# Side-chain changes in a minibinder against TusB

A helical phenylalanine, with valines and a tyrosine nearby, marks the site addressed here on TusB, a sulfurtransferase complex subunit from Gammaproteobacteria. All structures and binding effects below are computed predictions, and none has been measured.

Target sequence: MAVLHILSNPDAAASCLASMADGDALLILGDGAFALANLVPPERSGVIAQDALDRGIALSEGVDRLSYANFVEWVVAYRSSVSWT

Starting binder, 65 residues: QLPFEIEKRARNPEELRSALREFLEIIRELREEARRKGLKLPQIIVRTPNEIIIRFGNVVMRIKL

A model of the two together, with the target as the first chain:
Amino acid sequence: MAVLHILSNPDAAASCLASMADGDALLILGDGAFALANLVPPERSGVIAQDALDRGIALSEGVDRLSYANFVEWVVAYRSSVSWT
Amino acid sequence: QLPFEIEKRARNPEELRSALREFLEIIRELREEARRKGLKLPQIIVRTPNEIIIRFGNVVMRIKL
């Protein structure tokens, strides 16, 4: 069973990544975007593009650039999620 | 100062999608205002087996599953 990990606190990024299982997904939003500079993105990962741009963070390879419509579809797609605030 | 709270029920994925889209519409003006003022925009989602709680600023939506 795949879990959606939602990262909004960059200080929780290490704990979030350590808790992810194979097949889990990472959705980065808000201040979580600051973690992008220092993480190796999981296979399925995305960031709310506007949140990264609002914070001056470059969008790297390996992380999907998400609209808010994409965000809704990601949340609906997973029966379980963990929020890292 | 008090949270503006909205409660919904979603019995299936379609109703969940609808509730989430409604949340985004309700906060649309808040998102735009925060962007214009250079304020960082926290968005918090908490999912339990029984509900999703989603927050933007002072707006909170609770979605009972």
């Amino acid at each position: 069973m795949a879990v959606l990990h939602i990262l909004s606190n960059p200080d929780a990024a290490a704990s979030c990544l350590a808790s992810m299982a194979d097949g889990d997904a990472l959705l980065i939003l808000g201040d979580g975007a600051f973690a992008l500079a220092n993480l190796v993105p999981p296979e399925r990962s995305g960031v709310i593009a506007q949140d990264a741009l609002d914070r001056g963070i470059a969008l790297s390879e390996g992380v999907d650039r998400l609209s808010y419509a994409n965000f809704v579809e990601w949340v609906v797609a997973y029966r379980s999620s963990v929020s890292w605030t | 100062q008090l949270p503006f709270e909205i409660e919904k029920r979603a019995r299936n994925p379609e109703e969940l999608r609808s509730a989430l889209r409604e949340f985004l519409e309700i906060i649309r003006e808040l998102r735009e205002e925060a962007r214009r003022k250079g304020l960082k925009l926290p968005q918090i989602i908490v999912r339990t087996p029984n509900e999703i709680i989603i927050r933007f600023g002072n707006v909170v939506m609770r979605i009972k599953l």

In the starting model, the binder's first helix lays Leu16, Leu20 and Leu24 across target Tyr68, Val72, Val75 and Val76, while its Arg17 and Arg21 form salt bridges with target Glu73. Binder strand residues Ile45 and Ile54 meet the phenylalanine, Phe71. Each design is made from, and compared with, the best one so far, called the template.

## R35E+I45P

Binder Arg35, in the first helix, grazes target Gln50 and Asp54. Binder Ile45, in the second strand, rests against target Ile6 and Phe71 and makes a backbone hydrogen bond to Ser83. Replacing them with glutamate and proline is predicted to be deleterious.

No reliable complex emerges. Proline lacks an amide hydrogen and may distort the strand, and glutamate may repel target Asp54, but the two effects cannot be separated.

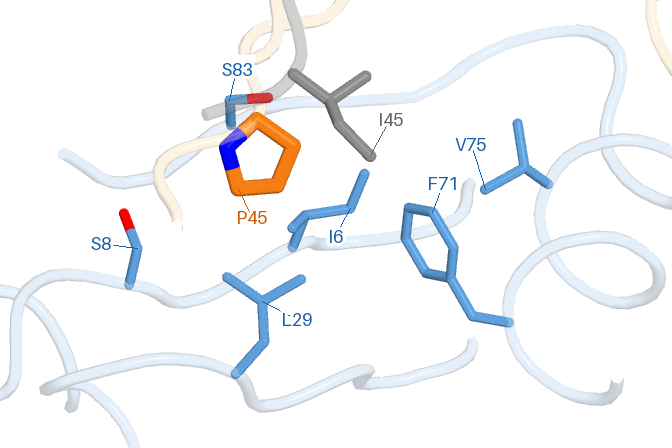
I45P near target Ile6, Phe71 and Ser83, with the old side chain in gray, the new one in orange and target residues in blue. These views use one predicted model apiece and draw its polar contacts as dashes; the text counts only contacts that most of the models share.

## Q43M

Binder Gln43, in the second strand, makes only marginal contact with target Ser8, Leu29 and Tyr68. The methionine design scores far above the starting binder and becomes the template.

Met43 packs against target Leu29 and Phe71, suggesting that a flexible nonpolar chain suits this patch better than a polar amide. Elsewhere, binder Arg17 gains contact with target Val72, and binder Lys40 loses contact with target Arg55.

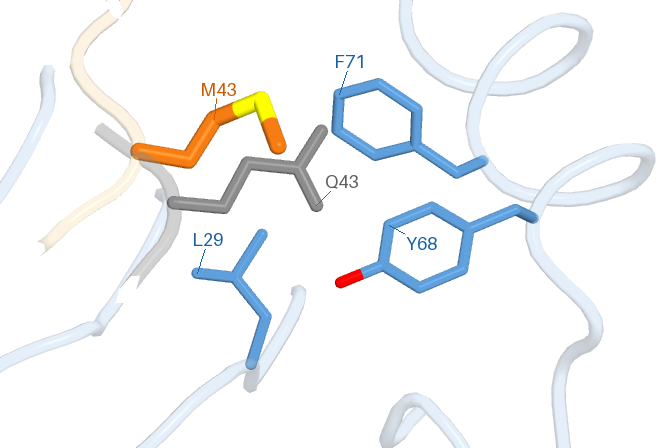
Q43M with target Leu29, Tyr68 and Phe71.

## R47N

Further along that strand, binder Arg47 hydrogen-bonds to the backbone of target Val75, Tyr78 and Arg79. Shortening it to asparagine is predicted to be strongly deleterious, so arginine stays.

The binder can no longer be placed with confidence. Asparagine is probably too short to reach the backbone carbonyls that arginine engages.

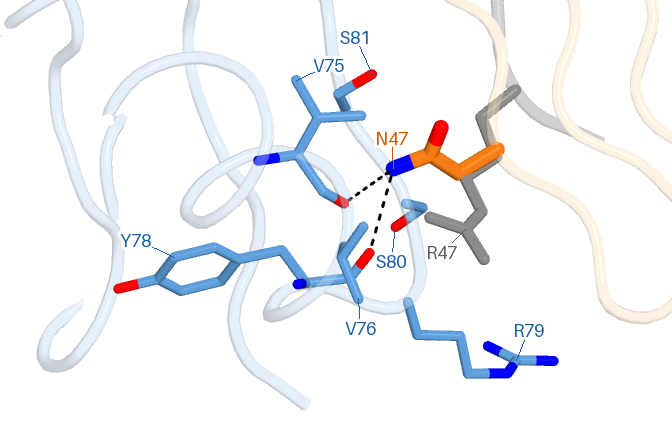
R47N with target Val75, Tyr78, Arg79 and their neighbours.

## R31E

Binder Arg31, in the first helix, lies against target Tyr68. With glutamate here, the design scores below the template.

Glu31 sits close to target Asp54, so repulsion between like charges is a plausible cause. Binder Leu24 also trades contact with target Phe71 for Val72.

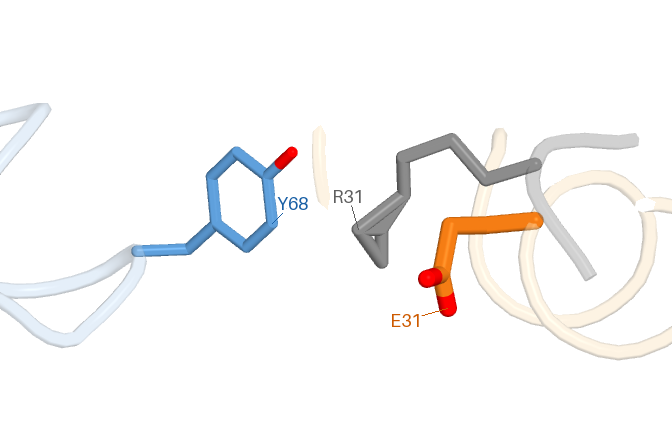
R31E beside target Tyr68.

## I45L

This mutation puts leucine in place of binder Ile45, which touches target Ile6 and Phe71 and bonds through its backbone to Ser83. It is predicted to be strongly beneficial and joins Met43 in the template.

Leu45 keeps both nonpolar contacts and adds target Val75, although its bond to Ser83 is no longer seen. Moving the side-chain branch away from the backbone may allow a better fit. The neighbouring binder loop also engages target Arg55, through Lys40 packing and a Leu41 backbone hydrogen bond, while binder Arg35 loses its salt bridge with target Asp54.

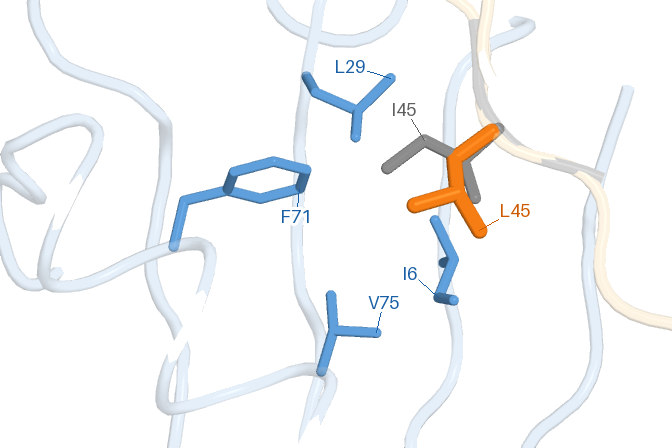
I45L with target Ile6, Leu29, Phe71 and Val75, the old binder superposed on the new pose.

## R21Q+M43K

Binder Arg21 touches target Val72 and pairs with Glu73, while binder Met43 now contacts target Leu29, Gly30 and Phe71. The design with glutamine and lysine at these positions scores far below the template.

The model gives no dependable binding mode. Glutamine cannot form the salt bridge, and lysine would bring a charge into a nonpolar patch. Either or both could be responsible.

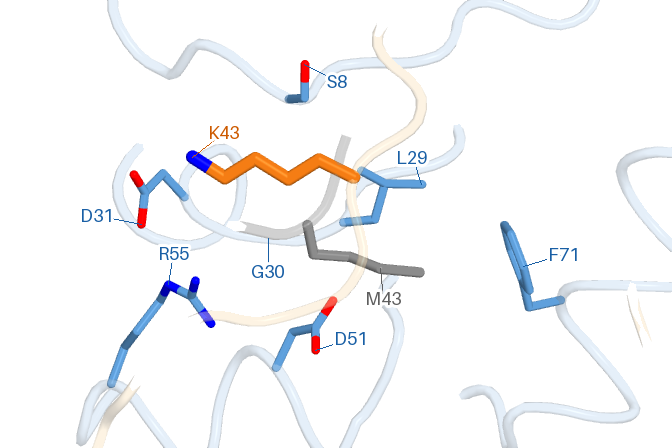
M43K near target Leu29, Gly30 and Phe71, the variant superposed on the earlier design's pose.

## L20N

From the first helix, binder Leu20 rests on target Val72 and Val75. Asparagine in its place is predicted to be strongly deleterious.

The complex becomes uncertain. Asparagine is close to leucine in shape, but valine side chains offer its amide no hydrogen bonds, so burying it is probably costly.

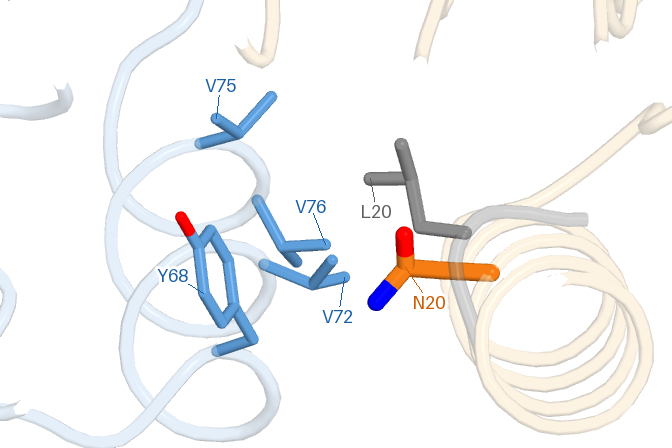
L20N with target Tyr68, Val72, Val75 and Val76.

## V46L

Binder Val46, in the second strand, sits against target Ser83. The leucine design scores below the template.

Although larger, Leu46 only brushes Ser83. Binder Leu45 loses target Phe71, and the bond from binder Leu41 to target Arg55 disappears. Beta-branched valine favors strands and may hold this segment in a better position.

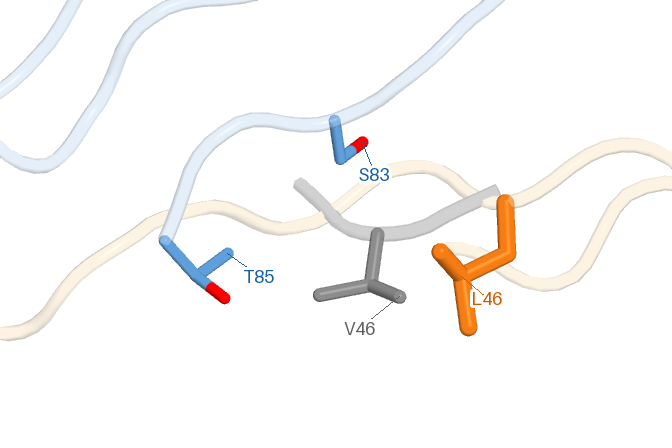
V46L with target Ser83 and Thr85.

## M43P+L45Q

Binder Met43 and Leu45 together cover target Ile6, Leu29, Gly30, Phe71 and Val75. Changing them to proline and glutamine is predicted to be strongly deleterious.

No trustworthy pose is available to inspect. Proline may disrupt the strand, and glutamine would set a polar group against nonpolar side chains, but neither mutation is tested alone.

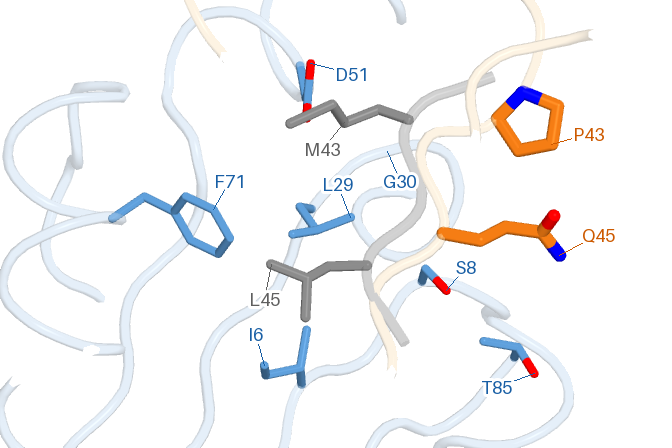
M43P+L45Q near target Ile6, Leu29, Gly30 and Phe71.

## R31Y

Tyrosine replaces binder Arg31, whose contact is with the ring of target Tyr68. The design scores below the template.

Tyr31 keeps that contact and adds a hydrogen bond to target Asp51. However, binder Met43 and Leu45 both lose target Phe71, and binder Leu41 loses its bond to target Arg55. These shifts, or the missing positive charge, may outweigh the local gain.

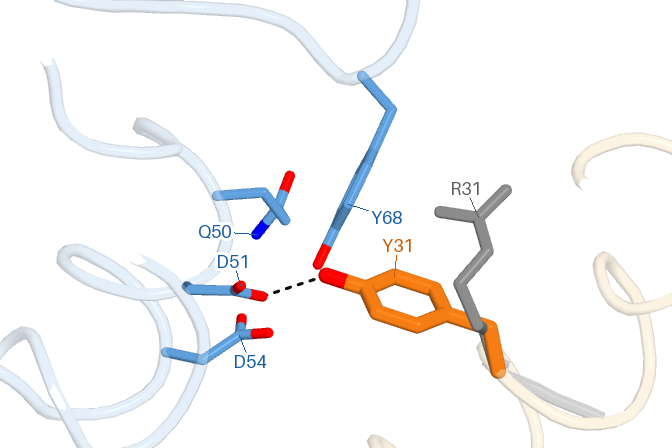
R31Y with target Gln50, Asp51, Asp54 and Tyr68, the old binder superposed on the new pose.

## R31E with Leu45 present

Glutamate again replaces binder Arg31 beside target Tyr68, now in the template carrying Leu45. Here the mutation is predicted to be strongly deleterious.

Glu31 still touches Tyr68, but binder Met43 loses target Leu29 and binder Leu41 loses its bond to target Arg55. An acid may be unwelcome near target Asp51 and Asp54, though the contacts do not clearly explain the larger penalty.

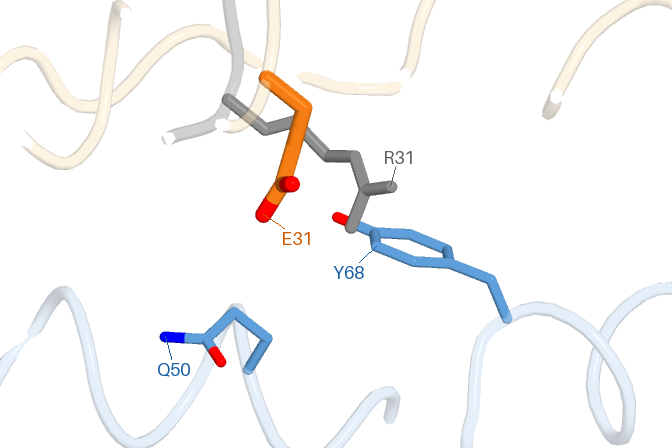
R31E with target Gln50 and Tyr68.

## K40L+I44V

Binder Lys40, in the loop, lies against target Arg55, and binder Ile44, in the second strand, skims target Ser8, Leu29 and Thr85. With leucine and valine at these positions, the design scores above the template, and both mutations are carried forward.

Leu40 contacts target Asp54 as well as Arg55, Val44 remains peripheral, and the binder's Leu41 backbone bond is lost. Removing a positive charge beside Arg55 may help, but the gain can be assigned only to the pair.

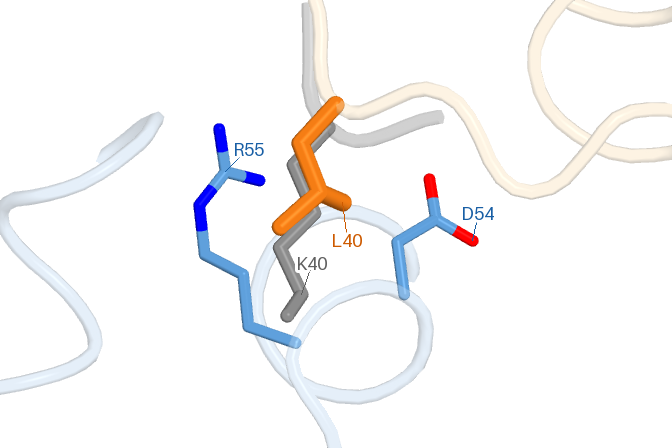
K40L with target Asp54 and Arg55.

## L45M

Binder Leu45 contacts target Ile6, Phe71 and Val75. Methionine here is predicted to be neutral, and the template keeps leucine.

Met45 retains these partners and adds target Leu29 and a backbone hydrogen bond to Ser8, while binder Met43 loses target Phe71. The gains and the loss may cancel.

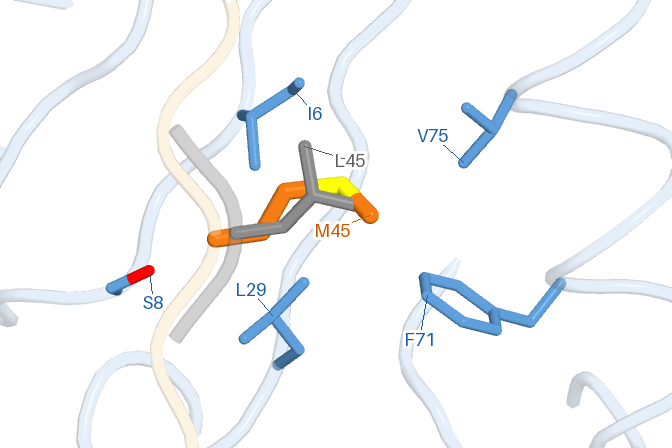
L45M with target Ile6, Ser8, Leu29, Phe71 and Val75.

## I52L

Binder Ile52, in the third strand, only just reaches target Val75. Its leucine counterpart scores about level with the template and is not retained.

Leu52 is equally marginal, which probably explains the tolerance. Binder Arg21 and Leu45 lose contact with target Val72 and Val75, respectively, at no evident cost.

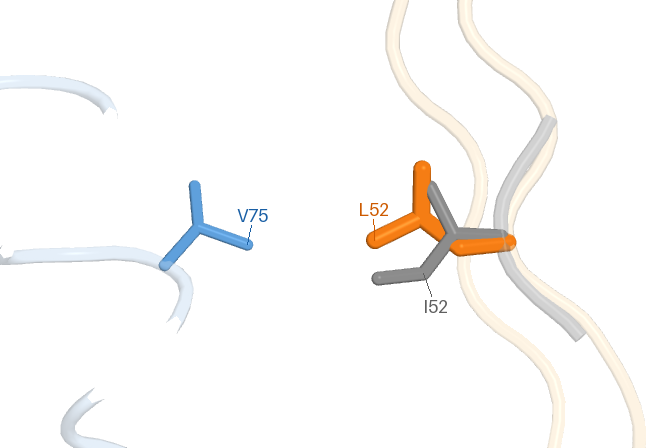
I52L beside target Val75.

## P13V

Binder Pro13, early in the first helix, lightly touches target Val76. The change to valine is predicted to be neutral, and proline stays.

Val13 packs more fully against Val76, but added contact at this edge seems to matter little.

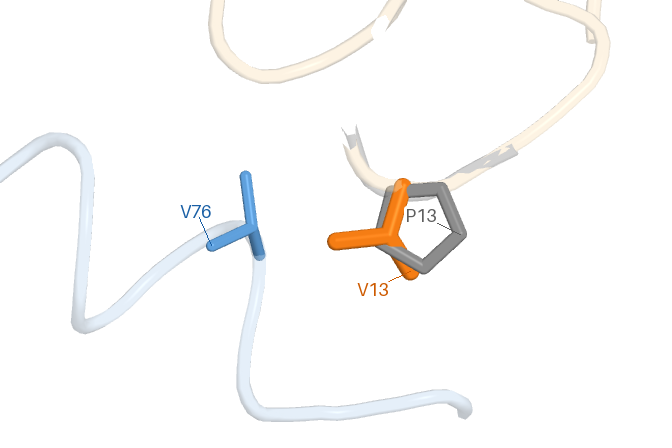
P13V beside target Val76.

## R31F

Phenylalanine takes the place of binder Arg31 against target Tyr68. The mutation is predicted to be deleterious.

Phe31 touches target Gln50 and Tyr68, while binder Met43 loses target Gly30 and Phe71, and binder Arg47 loses target Ser81. Glutamate, tyrosine and phenylalanine all remove a positive charge near target Asp51 and Asp54, which may be their shared drawback.

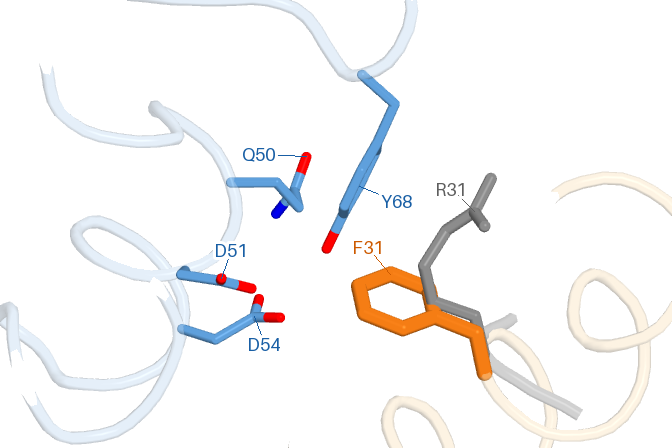
R31F with target Gln50, Asp51, Asp54 and Tyr68.

## K40L+Q43M+I44V+I45L

The best design overall carries these four mutations. It scores far above the starting binder, and its interface is predicted with confidence.

Final sequence: QLPFEIEKRARNPEELRSALREFLEIIRELREEARRKGLLLPMVLVRTPNEIIIRFGNVVMRIKL

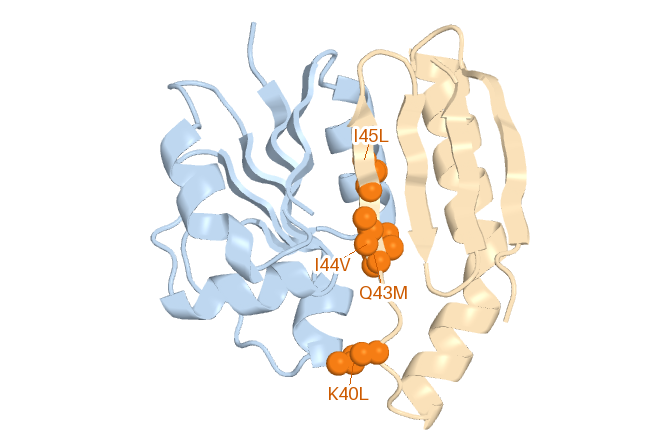
The whole final complex, with the target in pale blue, the binder in pale orange and side chains that differ from the start as orange spheres.

The predictions favor a binder that covers target Phe71 and the adjoining Ile6, Leu29 and Val75 with nonpolar side chains: methionine at binder position 43 and leucine or methionine at 45. They also favor leucine at 20 against the target's helical valines, valine over leucine at 46, and arginine at both 47, where it reaches the target backbone, and 31, beside target Tyr68. Binder Leu40 and Val44 are favored as a pair, whereas positions 13 and 52 tolerate the nonpolar replacements tried.

The predictions disfavor asparagine at binder position 20 or 47, and acidic or aromatic residues at 31, even when these add contacts. Proline in the second strand, polar or charged residues at 43 and 45, and loss of the salt bridge from binder Arg21 to target Glu73 also appear unfavorable, though that evidence comes mainly from paired mutations.